The binder covered two helical stretches and an adjoining loop of the response regulator SirA from Cystobacterineae, a surface where nonpolar side chains lay among charged ones. It was an antibody Fv, numbered here sequentially along each chain. Its residues are marked VH or VL, and all other residues belong to the target. Every structure and binding outcome below was predicted by computation, and none was measured.

Target sequence: MYEPTRHRVSAFLVDARGKACPAPIIELAKALRTHASVELWADDPAAWADLEAFGQATGHRIEWPADTQPILRAVIDRAERP

Starting design: VH: EVQLVESGGGLIQPGGSLRLSCSASEFTLSDYYLTWVRQAPGKGLEWVSIIFVEGWTKYADSVKGRFSISRDDSRNTLYLQMNSLRAEDTAVYYCARSEDSDDPDHVDLALDIWGQGTMVTVSS VL: QSALTQPPSASGSPGQSVTISCTGTRSDVKNLYYVSWYQQHPGKAPKLIISENTKRASGVPARFSGSKSGNRASLTVSGLQTEDEADYYCSSYLDSSHPIVFGTGTKVTVL

Predicted complex (target, then binder):
């Protein structure tokens, strides 16, 4: 049985479920100050748009989930330099 | 002392443009979340716009598309560019800051330092 | 239109207590997050008195206290003094479009 190789170093988890925007993105932004890769969990429907705006302003890379779900689970990689 | 000072207010006709400035003393603006708040004469406080440390921004619906918040780190100055001004934009405009901390759980946007305000009057 | 409602006025005699409410009015607002309170004397800029629901700002007397439960917050001024006569505003974030929302304001009069 072939199992996929994990290509990704463990991301620091920010679990922002139950928190209204903009809090999930503020917590994400602060985690990215000290972690190069962060996984964000959020359940406010507005978190998708906030994360998109955050990524555009910062240049950070966002790995979006494949399907729209009640819970946003995205991985954000810190841009190396502005 | 830690201080914010607004300038650039004045009398302008409807449809005009104005740029407000907010200069900081004794702290670095880019280390804090920065906010514009306005207060129409005899009225309450109304949030206008915020710029976060990371550079992303948000605007009140009443000003979205007409106002632009920005920061010049080399001059330690916050700006509010106001276009397509309307009579209802008449207010005292304050700049203010929120404490920024590296603690991910610190989400508080309380405005701990305020300027003294600059008056914008939009009238024919 | 305001998402945070306060009583328009409150009053008390010196030494008494006054409590000001701040209530989320939208049906989809189940909780207020990180409530702050501001004092504004006539002709002056607002001054932060409470942050993080209950935390007094530096230099603010202990007679000021805040509390929060669900979509309601309260500011209590005990031992009311004449200099406490001012306008008071609560603030909270409510949603993505409203990261900072101010309450409607309360004028406190010291009798």
């Amino acid at each position: 049985m072939y199992e996929p190789t994990r290509h990704r170093v463990s991301a620091f988890l920010v679990d922002a479920r139950g928190k209204a925007c903009p809090a999930p993105i503020i917590e994400l932004a602060k985690a990215l100050r000290t972690h190069a890769s962060v996984e964000l969990w959020a359940d406010d429907p507005a978190a998708w748009a906030d994360l998109e705006a955050f990524g555009q302003a910062t240049g950070h890379r966002i790995e979006w989930p494949a399907d729209t779900q009640p819970i946003l689970r995205a991985v954000i990689d810190r841009a190396e330099r502005p | 002392e830690v201080q914010l000072v607004e300038s650039g207010g004045g009398l302008i006709q409807p449809g005009g443009s104005l740029r407000l400035s907010c200069s900081a003393s004794e702290f670095t603006l880019s280390d804090y979340y920065l906010t514009w708040v306005r207060q129409a004469p005899g009225k309450g406080l109304e949030w206008v716009s915020i710029i976060f440390v990371e550079g992303w921004t948000k605007y009140a619906d009443s000003v979205k598309g007409r106002f632009s918040i920005s920061r010049d780190d080399s001059r330690n100055t916050l700006y509010l560019q106001m276009n397509s001004l309307r009579a209802e934009d008449t207010a005292v405009y304050y700049c203010a800051r929120s404490e920024d901390s590296d603690d991910p759980d610190h989400v508080d946007l309380a405005l701990d330092i305020w300027g003294q305000g600059t008056m914008v009057t939009v009238s024919s | 239109q305001s998402a945070l409602t306060q009583p328009p006025s409150a009053s008390g005699s010196p030494g008494q207590s006054v409590t000001i409410s701040c209530t989320g009015t939208r049906s989809d607002v189940k909780n207020l997050y990180y409530v702050s309170w501001y004092q504004q004397h006539p002709g002056k800029a607002p001054k932060l008195i409470i942050s993080e629901n209950t935390k007094r700002a530096s230099g603010v007397p202990a007679r000021f206290s805040g509390s929060k439960s669900g979509n309601r917050a309260s500011l209590t001024v005990s031992g009311l003094q004449t200099e406490d006569e001012a306008d008071y505003y609560c603030s909270s974030y409510l949603d993505s479009s409203h990261p900072i929302v101010f309450g409607t304001g309360t004028k406190v009069t010291v009798l």

The first variant changed VH W to A at position 56 and VL D to S at position 95. VH W56, in CDR-H2, had rested against target I25, D50 and F54, while VL D95, in CDR-L3, had only grazed C21 and P22. Placed in the starting design, the pair shifted predicted binding very unfavorably. No reliable pose emerged. Removing the large indole ring plausibly emptied a nonpolar contact, though the two changes were not separated.

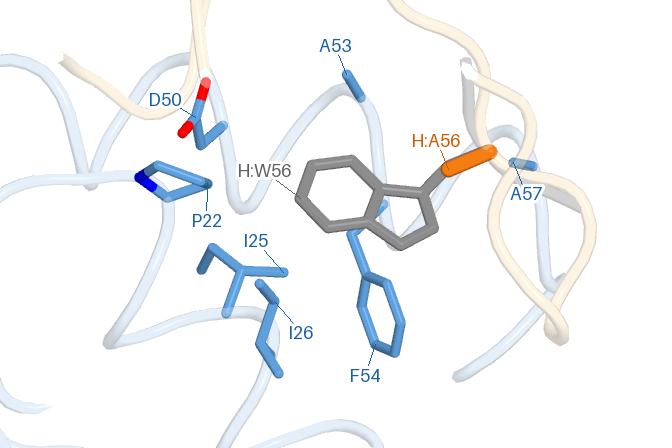
VH W to A at position 56, overlaid on the earlier pose near target I25, D50 and F54, with the old side chain gray, the new one orange and target residues blue. In every panel, a dashed line is a polar contact in that particular model; some don't hold up in repeat predictions, and the text doesn't count them.

Again from the starting design, a variant changed VH S to D at position 101 and VH P to I at position 104, both in CDR-H3. The serine had made backbone hydrogen bonds with K30 and R33, and the proline had brushed E27 and K30. The variant was predicted to be affinity-enhancing and became the current lead. VH D101 formed a salt bridge with K30 and kept the backbone bond with R33. VH I104 lay against F12, E27, K30 and A31, and VH D103 gained a backbone bond with K30. Charge pairing and added nonpolar burial could both have contributed.

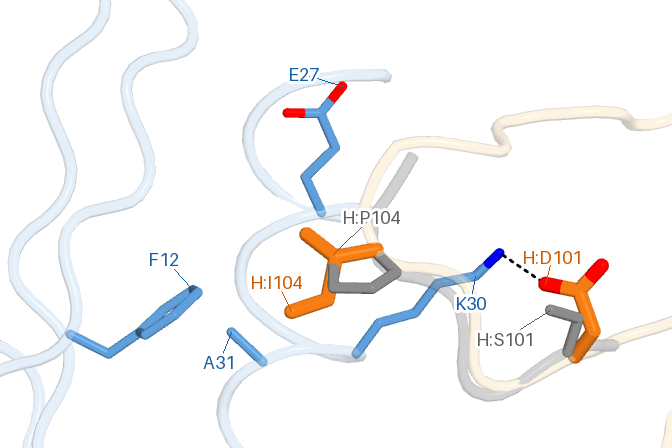
VH S to D at position 101 and P to I at position 104, with target F12, E27, K30 and A31.

In CDR-H2, VH G to V at position 55 replaced a residue that had lightly touched A57. This variant's affinity was estimated to be lower than that of the current lead, and it was set aside. The valine met A57 and T58, but the pose moved. VH E54 lost its packing against A29 and F54, and VH D100 switched its salt bridge from R33 to K30. Although VH Y33 and VH W56 gained contacts, making room for a branched side chain apparently cost more than it returned.

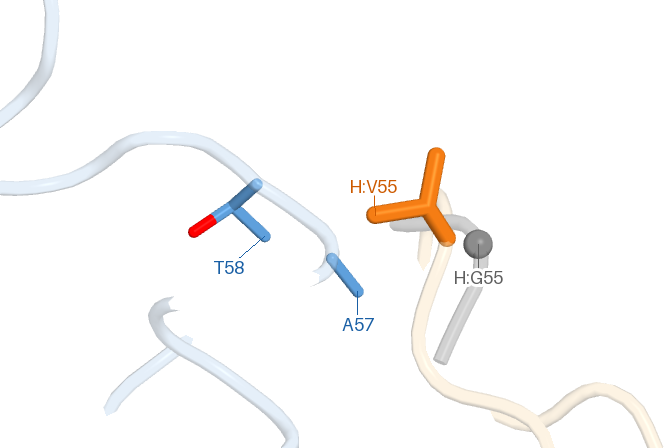
VH G to V at position 55, with target A57 and T58.

The next variant changed VH I to S at position 104 and VH H to D at position 106. The isoleucine had covered F12, E27, K30 and A31, and the histidine had shared a backbone hydrogen bond with K30. With these changes, engagement with the target was expected to be severely impaired, so neither was kept. Both new residues made backbone bonds with K30, but the nonpolar packing was gone. So were the links from VH D101 to K30 and R33 and from VH D103 to K30. The isoleucine may have held the loop in place, and another acid may also have strained an already acidic loop.

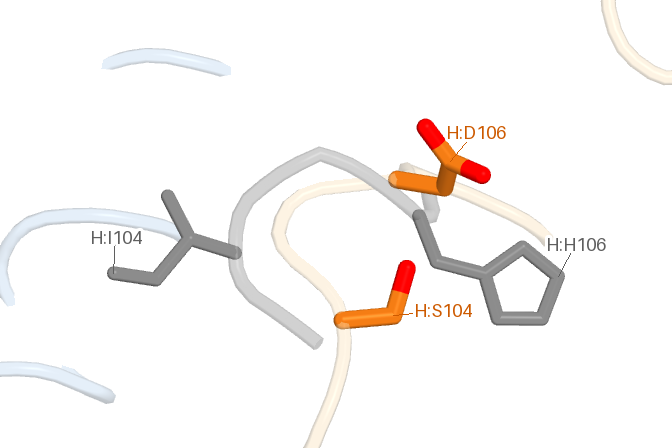
VH I to S at position 104 and H to D at position 106, with the earlier binder overlaid on the new pose.

VH E to L at position 54 came with VH V to W at position 107. The glutamate had paired with R33 and leaned on A29 and F54, while the valine had sat against A23, I26 and E27. Introduced into the current lead, the changes moved modelled binding sharply for the worse and were dropped. The complex could not be placed with confidence. A lost salt bridge and a bulky ring crowding the helix were both plausible causes.

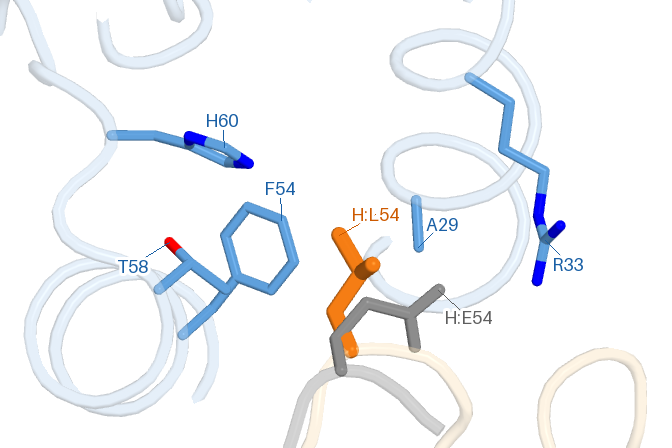
VH E to L at position 54, with target A29, R33, F54 and T58.

In CDR-L3, VL L to T at position 94 altered a residue in marginal contact with A20. The prediction classed this variant as affinity-enhancing, and it became the current lead. The threonine had no consistent contact with the target, so the contacts did not explain the gain.

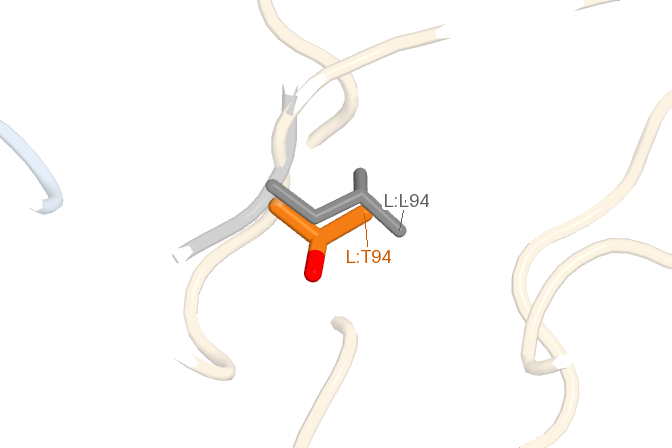
VL L to T at position 94.

A further variant changed VH D to S at position 101 and VH I to V at position 104. The aspartate had held a salt bridge with K30 and backbone bonds with K30 and R33, and the isoleucine had touched F12, E27, K30 and A31. Estimated affinity fell below that of the current lead, which stayed in place. The serine retained only a backbone bond with K30. The valine still met E27, K30 and A31 but no longer reached F12. The missing charge, the shorter reach or both probably accounted for the decline.

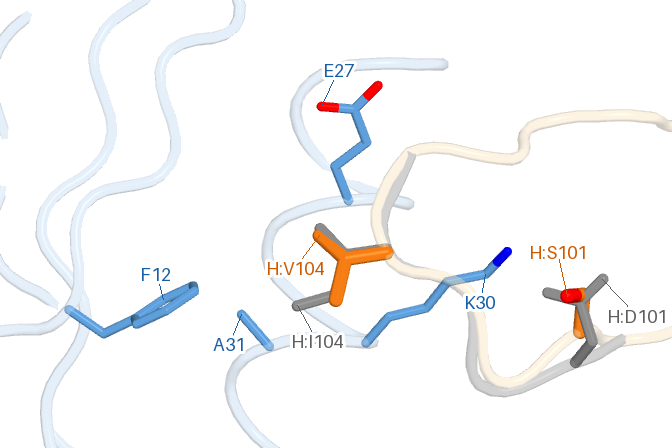
VH D to S at position 101 and I to V at position 104, with target F12, E27, K30 and A31.

VH D to Y at position 105 was combined with VH L to K at position 109. The aspartate had lain near the like charge of E27, and the leucine had rested on I26. Once the binder took on both, its predicted engagement was greatly impaired, and the pair was discarded. There was no dependable pose to inspect. Any relief of repulsion may have been outweighed by putting a charged lysine against nonpolar I26, although the tyrosine could also have fitted poorly.

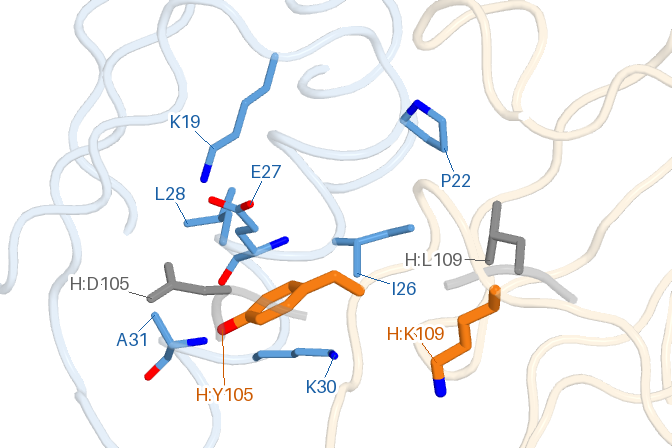
VH D to Y at position 105 and L to K at position 109, overlaid on the earlier pose near target K19, P22, I26 and E27.

In CDR-H1, VH Y to F at position 33 removed the hydroxyl from a ring that had skimmed I26, K30 and R33. Placed in the current lead, it left predicted binding about where it was and was not carried forward. The phenylalanine settled against I26, while VH L109 lost its packing there. One nonpolar contact seemed to have been traded for another.

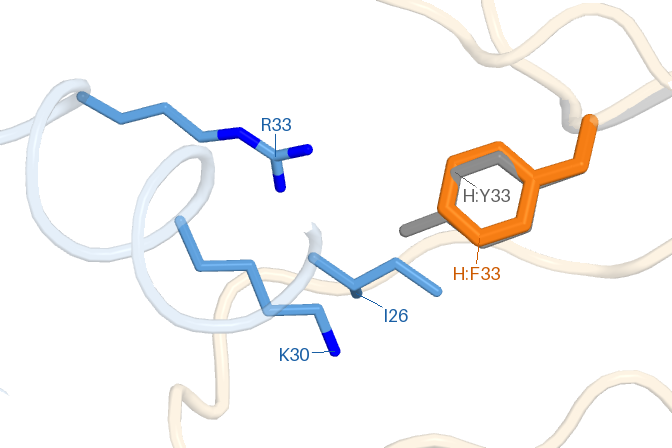
VH Y to F at position 33, with target I26, K30 and R33.

Another variant changed VL N to D at position 53, in CDR-L2, and VL T to L at position 94. Neither old residue had kept up a contact with the target. The variant was computed to be affinity-lowering and was not retained. VL D53 also made no lasting contact, VL L94 again grazed A20, and VH K58 lost its packing against D50. The result agreed with the earlier preference for VL T94, though an effect of the new aspartate could not be excluded.

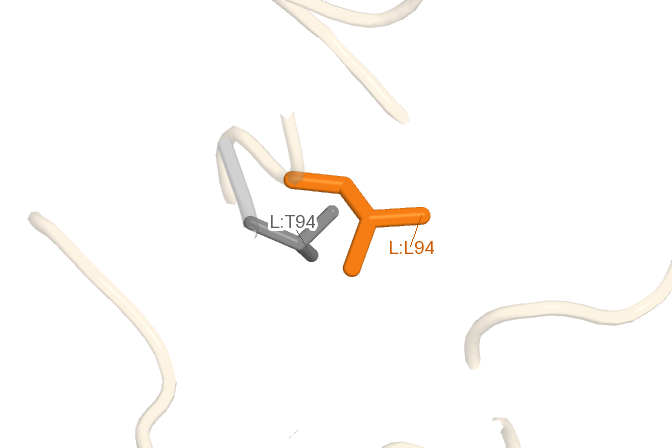
VL T to L at position 94.

VH W to T at position 56, made alone, replaced the ring that had lain against I25, D50 and F54. The variant's affinity was estimated to be lower than the current lead's, so the tryptophan stayed. The threonine reached only A53. VH K58 exchanged its packing against D50 for C21, and VH Y33 picked up I26. A small polar side chain probably could not span the two helical stretches as the indole had, which also fitted the earlier alanine variant.

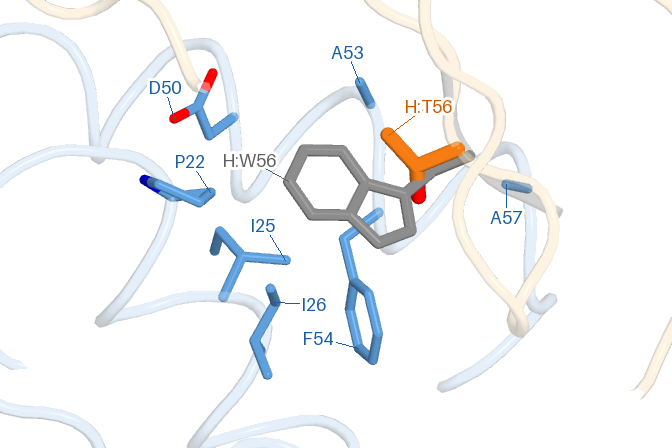
VH W to T at position 56, with target I25, D50, A53 and F54.

Within CDR-L3, VL Y to L at position 93 accompanied VL S to K at position 97. The tyrosine had contacted P22 and A23, and the serine had had no regular partner. With both changes, engagement was expected to be roughly preserved, and the current lead was left as it was. The leucine kept the P22 contact, and the lysine found no steady one. Nonpolar cover of P22 appeared to suffice without an aromatic ring.

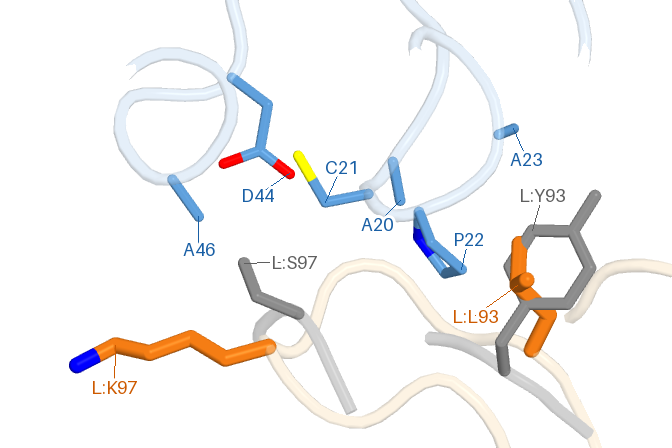
VL Y to L at position 93 and S to K at position 97, with target P22, A23, D44 and A46.

VH F to L at position 52 was paired with VH G to N at position 55. The phenylalanine had pressed against P22 and I26, and the glycine had just reached A57. In the current lead, these changes shifted computed binding unfavorably and were not adopted. The leucine held only I26, and the asparagine made no stable contact. VH V53 gained I26 and A29, but VH E54 traded A29 for T58 and lost its R33 salt bridge, and VH K58 lost packing against D50. As VH E54 had also been disturbed by valine at VH position 55, the loop's shape may have depended on glycine, though the missing ring could have mattered too.

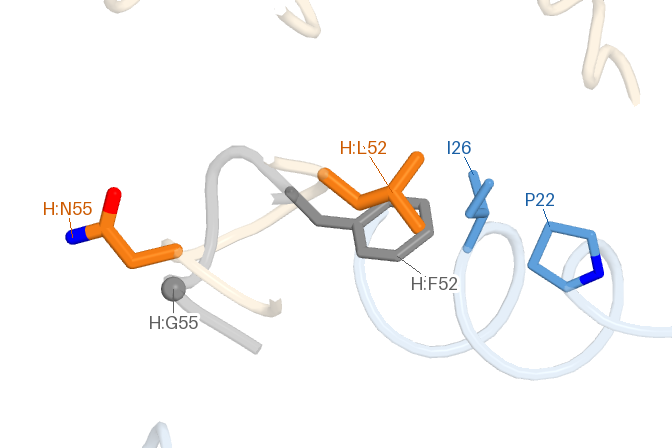
VH F to L at position 52 and G to N at position 55, with target P22 and I26.

Two charged residues were replaced in VH K to I at position 58 and VH D to R at position 102. The lysine had lain against D50 in a salt bridge, and the aspartate had paired with R33. This variant was predicted to be affinity-lowering and went no further. The isoleucine only brushed P22, and the arginine had no persistent partner. VH F52 also lost P22, and VH D101 lost its backbone bond with R33. The loss of both salt bridges was the likely reason, perhaps along with repulsion between the new arginine and R33.

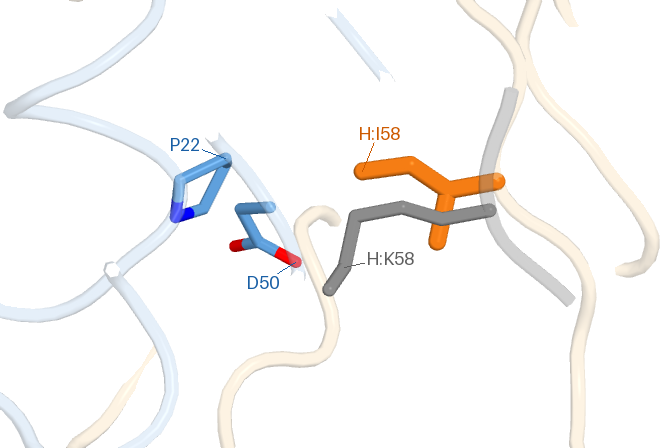
VH K to I at position 58, with target P22 and D50.

VH I to L at position 104 was tried with VL P to T at position 99. The isoleucine had lain across F12, E27, K30 and A31, and the CDR-L3 proline had rested on P22. Affinity was estimated to be higher than that of the current lead, which this variant replaced. The leucine kept F12, K30 and A31, while the threonine only skimmed C21 and P22. Elsewhere, VH D105 gained a salt bridge with K19, and VL H98 gained a hydrogen bond with D44 and packing against A46. The benefit may have come from these neighbors settling differently, but neither change could be credited alone.

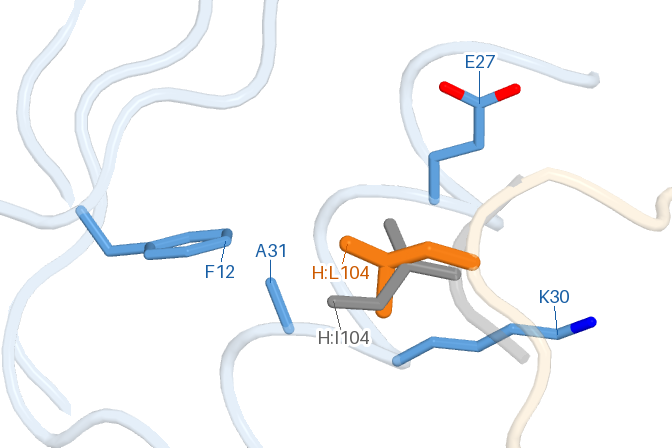
VH I to L at position 104, with target F12, E27, K30 and A31.

VH G to D at position 55 was joined by VH L to Y at position 109. The glycine had made glancing contact with A57, and the leucine had sat against P22 and I26. On taking these changes, the binder was expected to engage the target far less well, and they were rejected. No trustworthy pose was obtained. The aspartate may have distorted CDR-H2, or the larger tyrosine may have crowded P22 and I26.

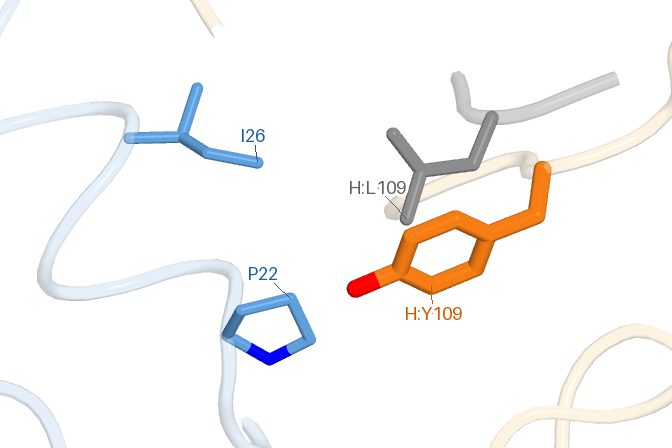
VH L to Y at position 109, with target P22 and I26.

The best design overall differed from the start by VH S to D at position 101, VH P to L at position 104, VL L to T at position 94 and VL P to T at position 99. It was predicted to bind far better than the starting design, and its interface was modelled with confidence.

Final design: VH: EVQLVESGGGLIQPGGSLRLSCSASEFTLSDYYLTWVRQAPGKGLEWVSIIFVEGWTKYADSVKGRFSISRDDSRNTLYLQMNSLRAEDTAVYYCARSEDDDDLDHVDLALDIWGQGTMVTVSS VL: QSALTQPPSASGSPGQSVTISCTGTRSDVKNLYYVSWYQQHPGKAPKLIISENTKRASGVPARFSGSKSGNRASLTVSGLQTEDEADYYCSSYTDSSHTIVFGTGTKVTVL

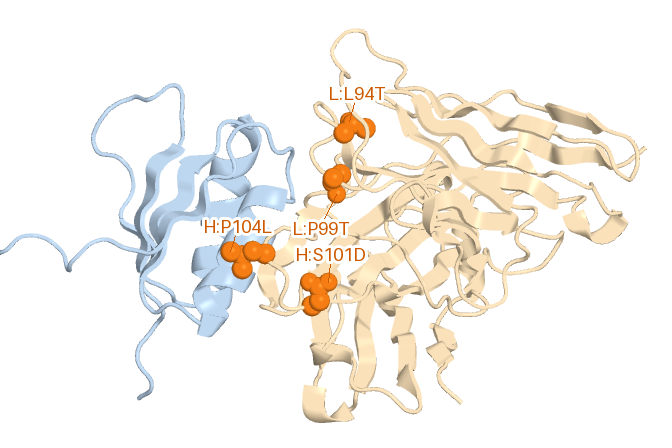
The whole final complex, with the target pale blue, the binder pale orange and the side chains that differed from the start as orange spheres.

Taken together, the predictions favored a nonpolar center bordered by complementary charges, carried mainly by CDR-H2 and CDR-H3. Target P22, A23 and I26 were covered by VH F52, VH V107 and VH L109, helped by tyrosine or leucine at VL position 93. Target I25 and F54 suited the broad ring of VH W56, and the patch at F12 and A31 suited leucine or isoleucine at VH position 104. Around this center, the favored design set acids at VH positions 54 and 100 to 102 against K30 and R33, VH D105 against K19, and VH K58 against D50. Threonine was preferred to leucine at VL position 94, for no reason visible in the contacts.

The predictions disfavored variants that replaced VH G55, shrank the side chains at VH positions 52, 56 or 104, put a bulky ring at VH position 107, put lysine or tyrosine at VH position 109, or removed salt bridges. Of these cautions, only those for VH G55 and VH W56 rested on changes made alone, and the others were inferred from pairs.